Biochemist: The target is 2'-5' RNA ligase from Devosia: MALAVSLIFDDDIDKAVRQIWQMLAAEGVCDVMQGLGYPPHVSLLVSDDDAIEADLRSMMAALSQIRAMDLMLGPVRHFPDTSIVWLNCDGGAALMDLHRHLADRAPAGAIRPHYQPGQWTPHVTLQMTGDRVRGEALASSAWSLPRRGRAVRLELARFMPVVPLAGIALS

The starting minibinder is: MLGEIIKIEEYTEEELVDYLKKFAKKNNMEISEEDAKEFAKILLKQGGRIDDKKLRFYLAFFLEEQKKKRQ

The two are predicted to dock like this:
């Protein structure tokens, strides 16, 4: 079980990523992302510590008037020694500043190491299991050029089960 | 889809660990004793009911995240 604070995309990118999930499932590569029940997203923070939910809610409530931001999505990549295939996500200083702001305010030691400032790789997950080489090739063919998307919502959710807990529209 | 509904509260941690190891093998997933124990504790804390299709998605997601965390 984990708590995550994530950016959620405009309808155009949401649909495009879900189409990749559907294609990977139809090809028999991976149906996990399609089956989880959470929209396409970029996680800014992830914690395995249930005790910080109230802190994360307070951090969310303290954020006001965060602007919607543009992100460049792609190329398709993978994490070594896993079957995780993902879209690279580049939001420049705006994205990195938001991540650092949240990470600096989270309870010490509560955030997974890969989500610490300087260790964080922003990404949109396409595949969690299955044939990584085949899945990466299929996804790369379907997402052959970087694509601009807009992050329009910041959301706190619990994973397993997937439960949205709090959210802020970005304007 | 022919799924069983598992009533989590009817099982001890040890029973769930045994179930998860068999379930993983049936679904061609590799699971360590340690990961099975950790996931069983997550299920017990959550309680309630889960069908085996949803269980497969959650377990697959969990196991892959465990590989990432070990990096």

Structural biologist: Every structure and binding outcome here is a computed prediction, with no assay behind it.

Biochemist: What happens when the binder changes isoleucine 42 to glutamine and glutamate 64 to glutamine?

Structural biologist: Ile42 rests against the target's Met1. Glu64 lies against target residues Thr82, Ser83, Ile84 and Met128, and hydrogen-bonds to the Ser83 backbone. Predicted affinity falls sharply. Gln42 adds a hydrogen bond to the Met1 backbone, while Gln64 leaves Thr82 and Ser83 and bonds to the Met128 backbone. Losing the hold on that loop may be costly, but either swap could be responsible.

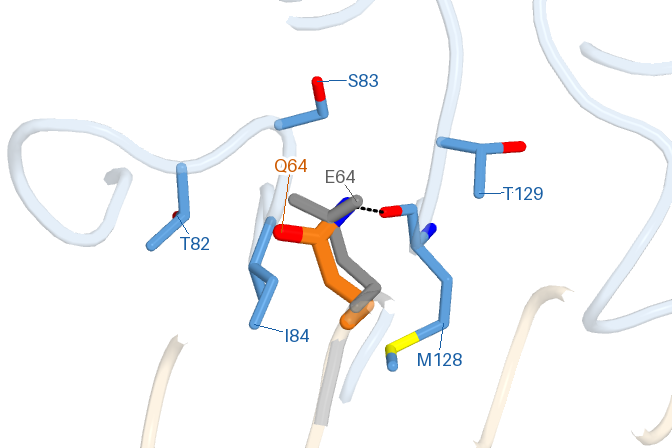
Glutamate 64 to glutamine, with the old side chain in gray, the new one in orange, and target residues including Ser83, Ile84 and Met128 in blue. The close-ups each come from a single predicted structure, whose polar contacts are dashed; the text counts only contacts that most of the models share.

Biochemist: And tyrosine 58 to isoleucine with alanine 60 to aspartate?

Structural biologist: Tyr58 nestles against the target's Leu36, Met160 and Pro161, while Ala60 only grazes its Val32 and Thr129. Predicted binding is far weaker, and the variant cannot be placed reliably. Removing a ring from a nonpolar patch and putting a charge near valine are both plausible causes.

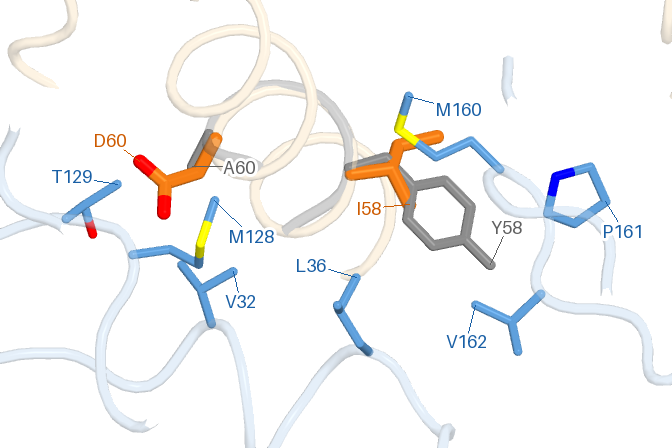
Tyrosine 58 to isoleucine and alanine 60 to aspartate, overlaid on the earlier design's pose, with target Val32, Leu36, Met160 and Pro161.

Biochemist: What about glutamate 64 to tyrosine alone?

Structural biologist: This replaces the glutamate bonded to the target's Ser83 backbone, and it is expected to hurt. Tyr64 keeps the target's Ile84 and Met128 and hydrogen-bonds to its Thr125, but gives up Thr82 and Ser83. Other contacts shift too, and the salt bridge from binder Lys45 to target Asp50 disappears. Glutamate probably suits the loop because its carboxylate readily accepts a backbone hydrogen bond.

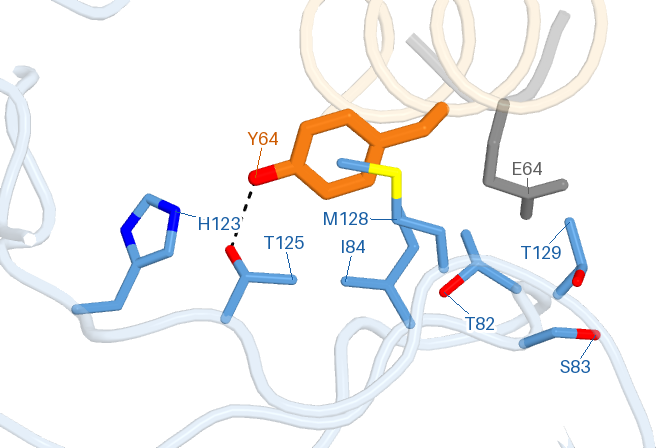
Glutamate 64 to tyrosine, with target Ser83, Ile84, Thr125 and Met128.

Biochemist: How does phenylalanine 57 to isoleucine fare?

Structural biologist: Phe57 sits against the target's Asp31 and Gly35. Predicted affinity rises, and this variant becomes the current lead. Ile57 keeps those neighbors and also reaches the target's Val32 and Leu36. A compact, branched side chain seems to fit this helical surface better than a flat ring.

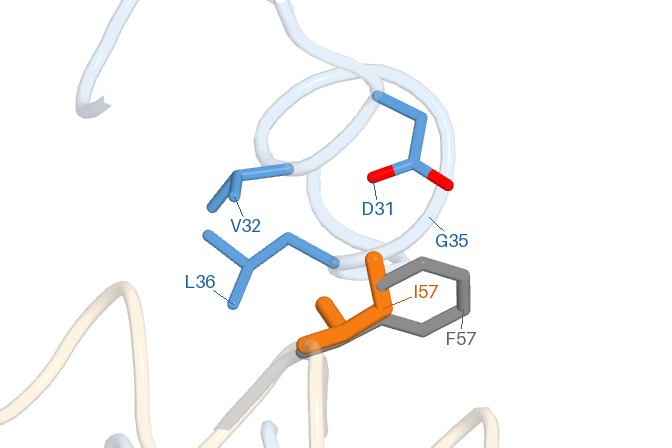
Phenylalanine 57 to isoleucine, with target Asp31, Val32, Gly35 and Leu36.

Biochemist: Then isoleucine 57 to valine?

Structural biologist: Ile57 covers the target's Asp31, Val32, Gly35 and Leu36. Predicted binding is about the same, so isoleucine stays. The shorter valine loses only Asp31, suggesting that the nonpolar contacts are what count here.

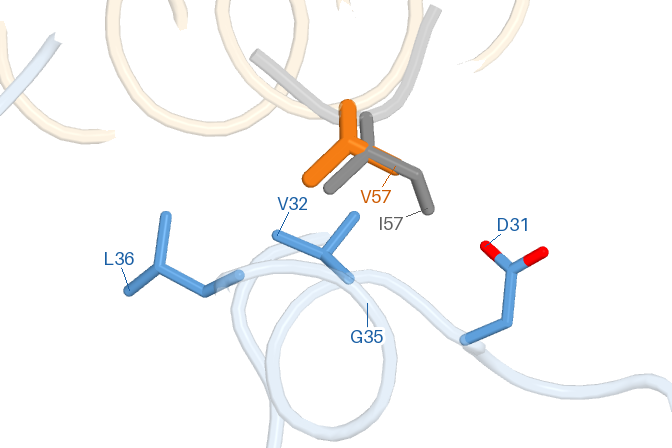
Isoleucine 57 to valine, with target Asp31, Val32, Gly35 and Leu36.

Biochemist: Suppose we pair glutamate 64 to leucine with glutamate 65 to tryptophan.

Structural biologist: Glu64 holds the target's Ser83 loop, and Glu65 forms a salt bridge with its Arg112 and touches Met128. The pair is predicted to weaken binding greatly. Leu64 retains only Ile84 and Met128. Trp65 meets the target's Ala2, Val46, Asp48 and Arg112, but cannot form a salt bridge, and binder Tyr58 and Phe61 lose some packing. The lost loop bond and charge pair may both contribute.

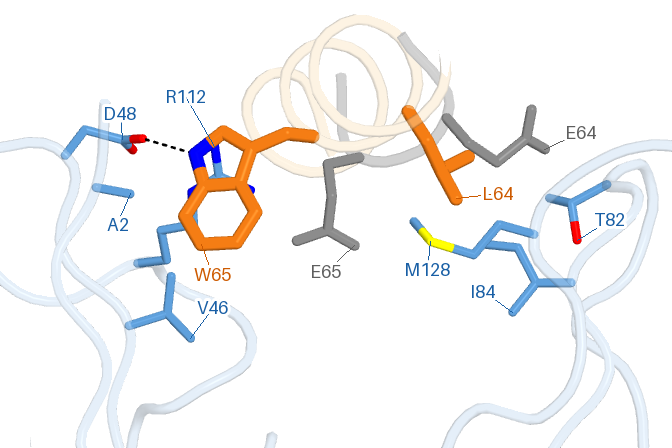
Glutamate 64 to leucine and glutamate 65 to tryptophan, with target Asp48, Ile84, Arg112 and Met128.

Biochemist: What does tyrosine 58 to phenylalanine do?

Structural biologist: It removes the hydroxyl from the ring lying against the target's Leu36, Met160 and Pro161. Predicted affinity falls. Phe58 touches the same residues, so the contacts don't explain the loss, though the hydroxyl appears to matter.

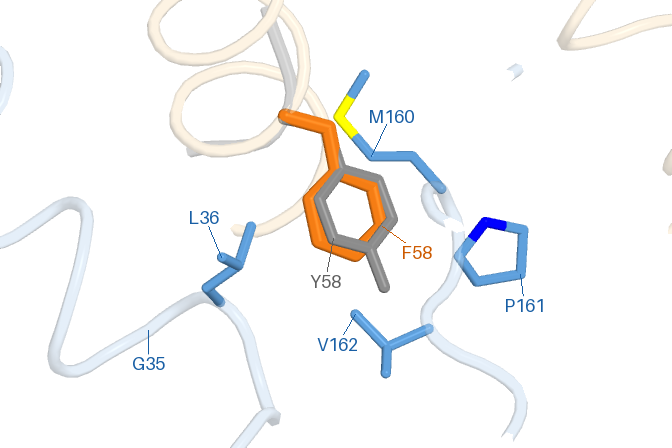
Tyrosine 58 to phenylalanine, with target Leu36, Met160 and Pro161.

Biochemist: And isoleucine 57 to serine with glutamate 65 to leucine?

Structural biologist: Ile57 covers the target's Val32 and Leu36 patch, and Glu65 pairs with its Arg112. This is expected to hurt badly, and no dependable binding arrangement emerges. Serine offers little nonpolar surface and leucine has no charge, so either could be the problem.

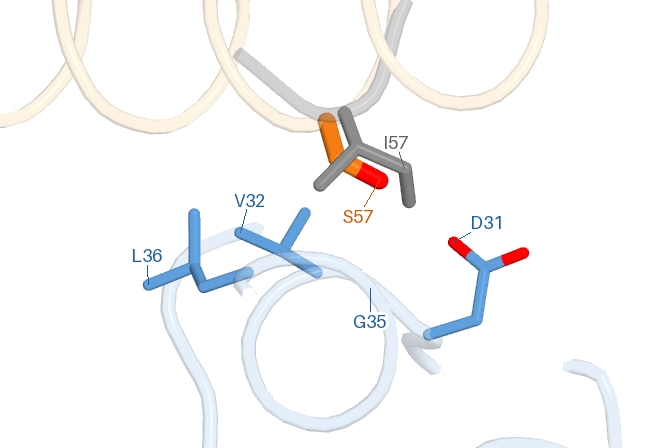
Isoleucine 57 to serine, with target Asp31, Val32, Gly35 and Leu36.

Biochemist: What about phenylalanine 61 to tyrosine with lysine 68 to tryptophan?

Structural biologist: Phe61 contacts the target's Val32, Leu36 and Met128. Lys68 runs along its Phe79 and Ile84, with a hydrogen bond to Tyr115 and a backbone one to His114. Predicted binding is stronger, so both swaps join Ile57 in the current lead. Tyr61 adds the target's Met33. Trp68 lies against Phe79, Ile84, His114, Tyr115 and His123, trading the Tyr115 bond for another to His114. A broad indole plausibly fills this ring-lined site better than lysine, but neither swap can be credited alone.

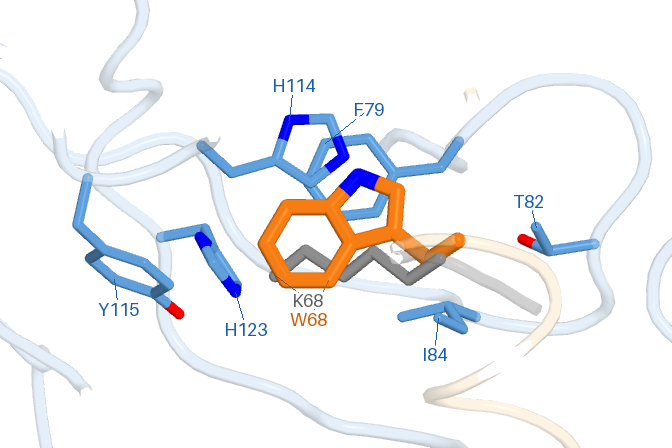
Lysine 68 to tryptophan, with target Phe79, Ile84, His114, Tyr115 and His123.

Biochemist: How about arginine 49 to lysine?

Structural biologist: Arg49, on a binder strand, has no lasting contact with the target. Predicted affinity holds steady, and the swap is not kept. Lysine preserves the charge and likewise forms no stable contact.

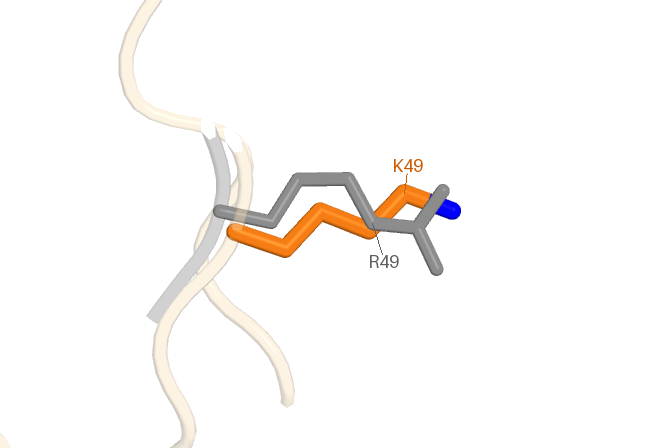
Arginine 49 to lysine, with no target residue near enough to draw.

Biochemist: And lysine 69 to glutamine?

Structural biologist: Lys69 forms a salt bridge with the target's Asp48, but also lies against its positively charged Arg112. Predicted binding is essentially unchanged, so lysine stays. Gln69 loses the bridge and hydrogen-bonds to Arg112. Relief from repulsion may offset the lost attraction.

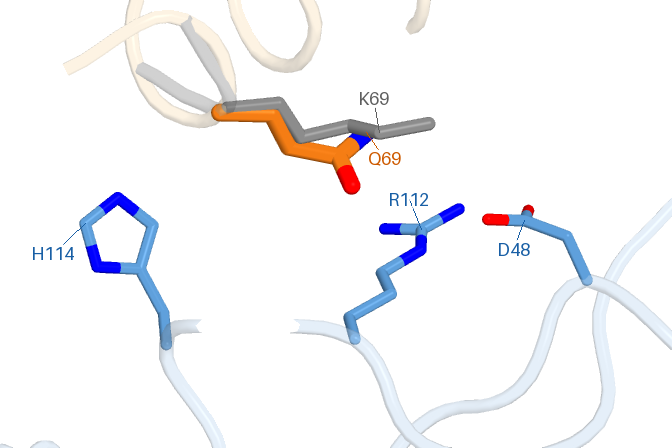
Lysine 69 to glutamine, with target Asp48, Arg112 and His114.

Biochemist: What happens with glutamate 14 to lysine?

Structural biologist: Glu14, in the binder's first helix, does not steadily touch the target. The swap is expected neither to help nor to hurt, and is left out. Lys14 also stays clear, which probably explains why reversing the charge matters so little.

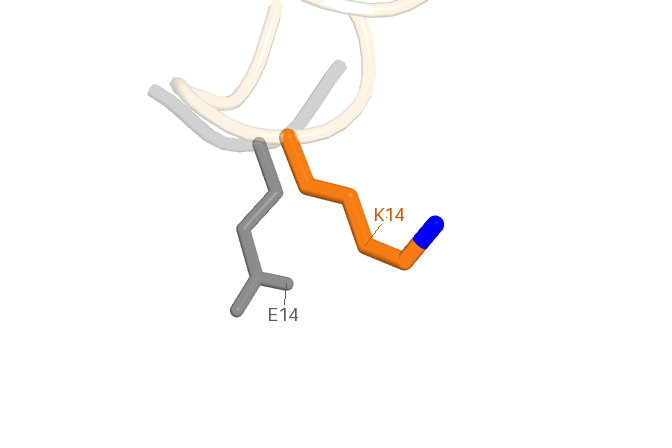
Glutamate 14 to lysine, with no target residue in drawing range.

Biochemist: And arginine 56 to valine with tyrosine 58 to lysine?

Structural biologist: Arg56 makes a salt bridge with the target's Asp31, and Tyr58 spans its Leu36, Met160 and Pro161. Predicted affinity falls steeply. Val56 has no lasting partner, Lys58 keeps only Met160, and binder Tyr61 slips off target Met33. This fits the earlier losses on replacing Tyr58, though the broken bridge may share the blame.

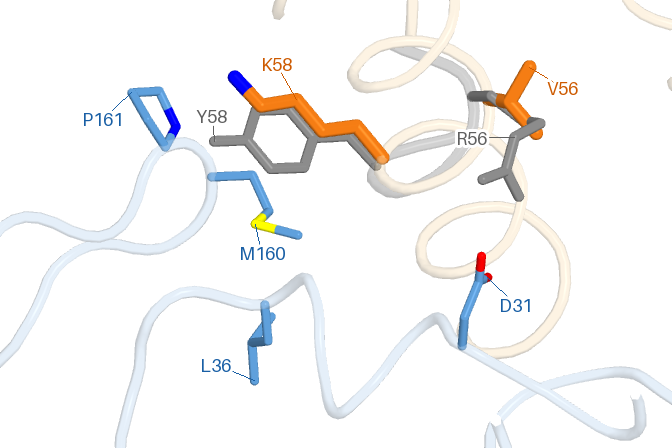
Arginine 56 to valine and tyrosine 58 to lysine, with target Asp31, Leu36, Met160 and Pro161.

Biochemist: How does glutamine 46 to alanine fare?

Structural biologist: Gln46 leans on the target's Pro161. Predicted binding hardly moves, and the current lead stands. Ala46 just brushes the target's Met1 and Pro161, so glutamine's contact seems to add little.

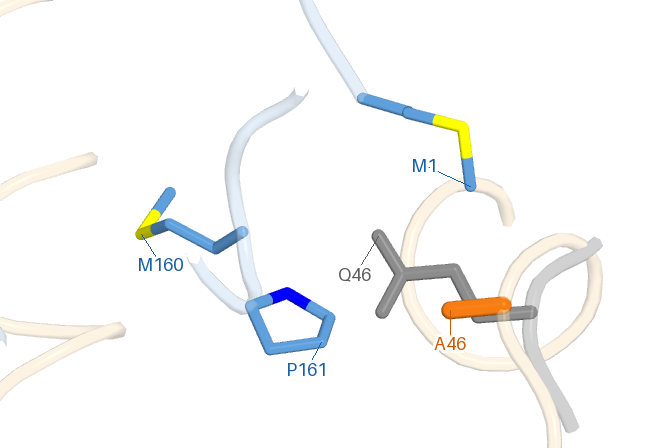
Glutamine 46 to alanine, with target Met1, Met160 and Pro161.

Biochemist: What about glutamate 65 to aspartate?

Structural biologist: Glu65 lies against the target's Arg112 and pairs with its charge. Predicted affinity stays level, so glutamate remains. Asp65 loses the packing but keeps the salt bridge, suggesting that charge matters more than length.

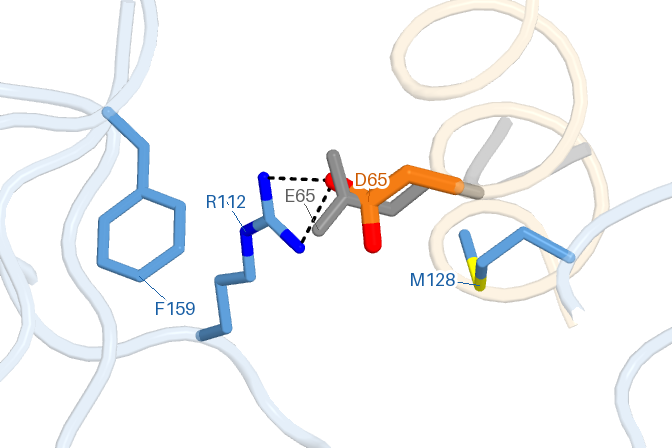
Glutamate 65 to aspartate, with target Arg112, Met128 and Phe159.

Biochemist: And glutamate 65 to aspartate together with lysine 69 to glutamine?

Structural biologist: Both original residues touch the target's Arg112, and Lys69 also bridges to its Asp48. Predicted binding is again comparable, and neither swap is adopted. Asp65 keeps its salt bridge, while Gln69 simply rests against Arg112. The Asp48 bridge looks dispensable even with the shorter acid nearby.

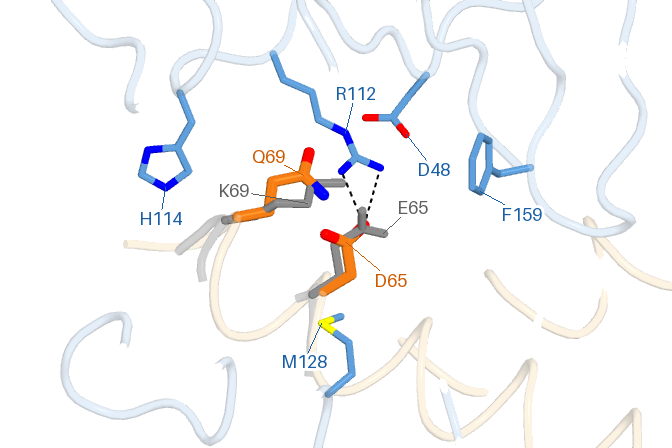
Glutamate 65 to aspartate and lysine 69 to glutamine, with target Asp48, Arg112 and His114.

Biochemist: What of lysine 53 to aspartate with lysine 69 to glutamine?

Structural biologist: Lys53 has no stable target partner, and Lys69 sits by the target's Asp48 and Arg112. Predicted affinity shows no clear change, so the current lead stays. Asp53 finds no partner either, and Gln69 hydrogen-bonds to Arg112, apparently the same even trade as before.

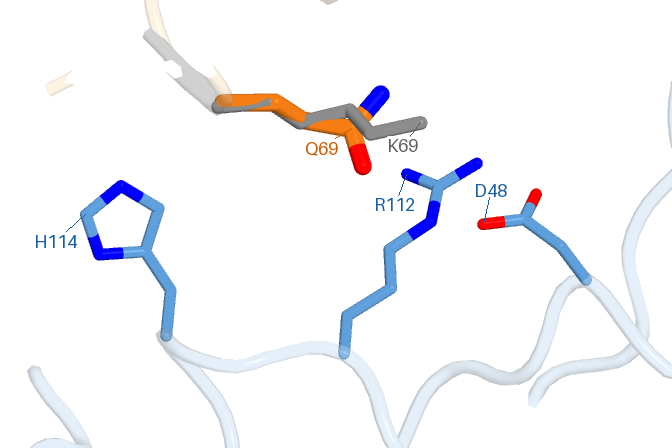
Lysine 69 to glutamine, with target Asp48, Arg112 and His114.

Biochemist: Which design comes out best overall?

Structural biologist: The one carrying phenylalanine 57 to isoleucine, phenylalanine 61 to tyrosine and lysine 68 to tryptophan. Its predicted binding is far stronger than the starting design's, and its interface is modelled with confidence.

Its sequence is: MLGEIIKIEEYTEEELVDYLKKFAKKNNMEISEEDAKEFAKILLKQGGRIDDKKLRIYLAYFLEEQKWKRQ

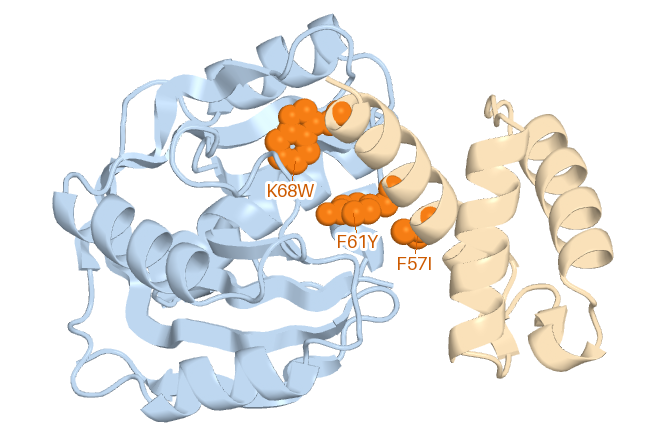
The whole final complex, with the target in pale blue, the binder in pale orange and the side chains that differ from the start as orange spheres.

Biochemist: So what does this target want from a binder?

Structural biologist: The predictions favor an interface carried mainly by the binder's third helix. They favor a branched nonpolar residue at 57 against the target's Val32 and Leu36, and tyrosine at 58 against its Leu36, Met160 and Pro161. Tyrosine at 61, near target Met33 and Met128, and tryptophan at 68, among the target's rings around His114, are favored as a pair.

Among polar contacts, they favor glutamate at 64 for the target's Ser83 backbone, probably an acid at 65 for its Arg112, and possibly arginine at 56 for its Asp31. Binder positions 14, 46, 49, 53 and 69 tolerate the swaps tried. Avoid replacing Tyr58 or Glu64, even with close relatives. Be wary also of serine at 57, aspartate at 60 and nonpolar residues at 65, although each appears only alongside another swap.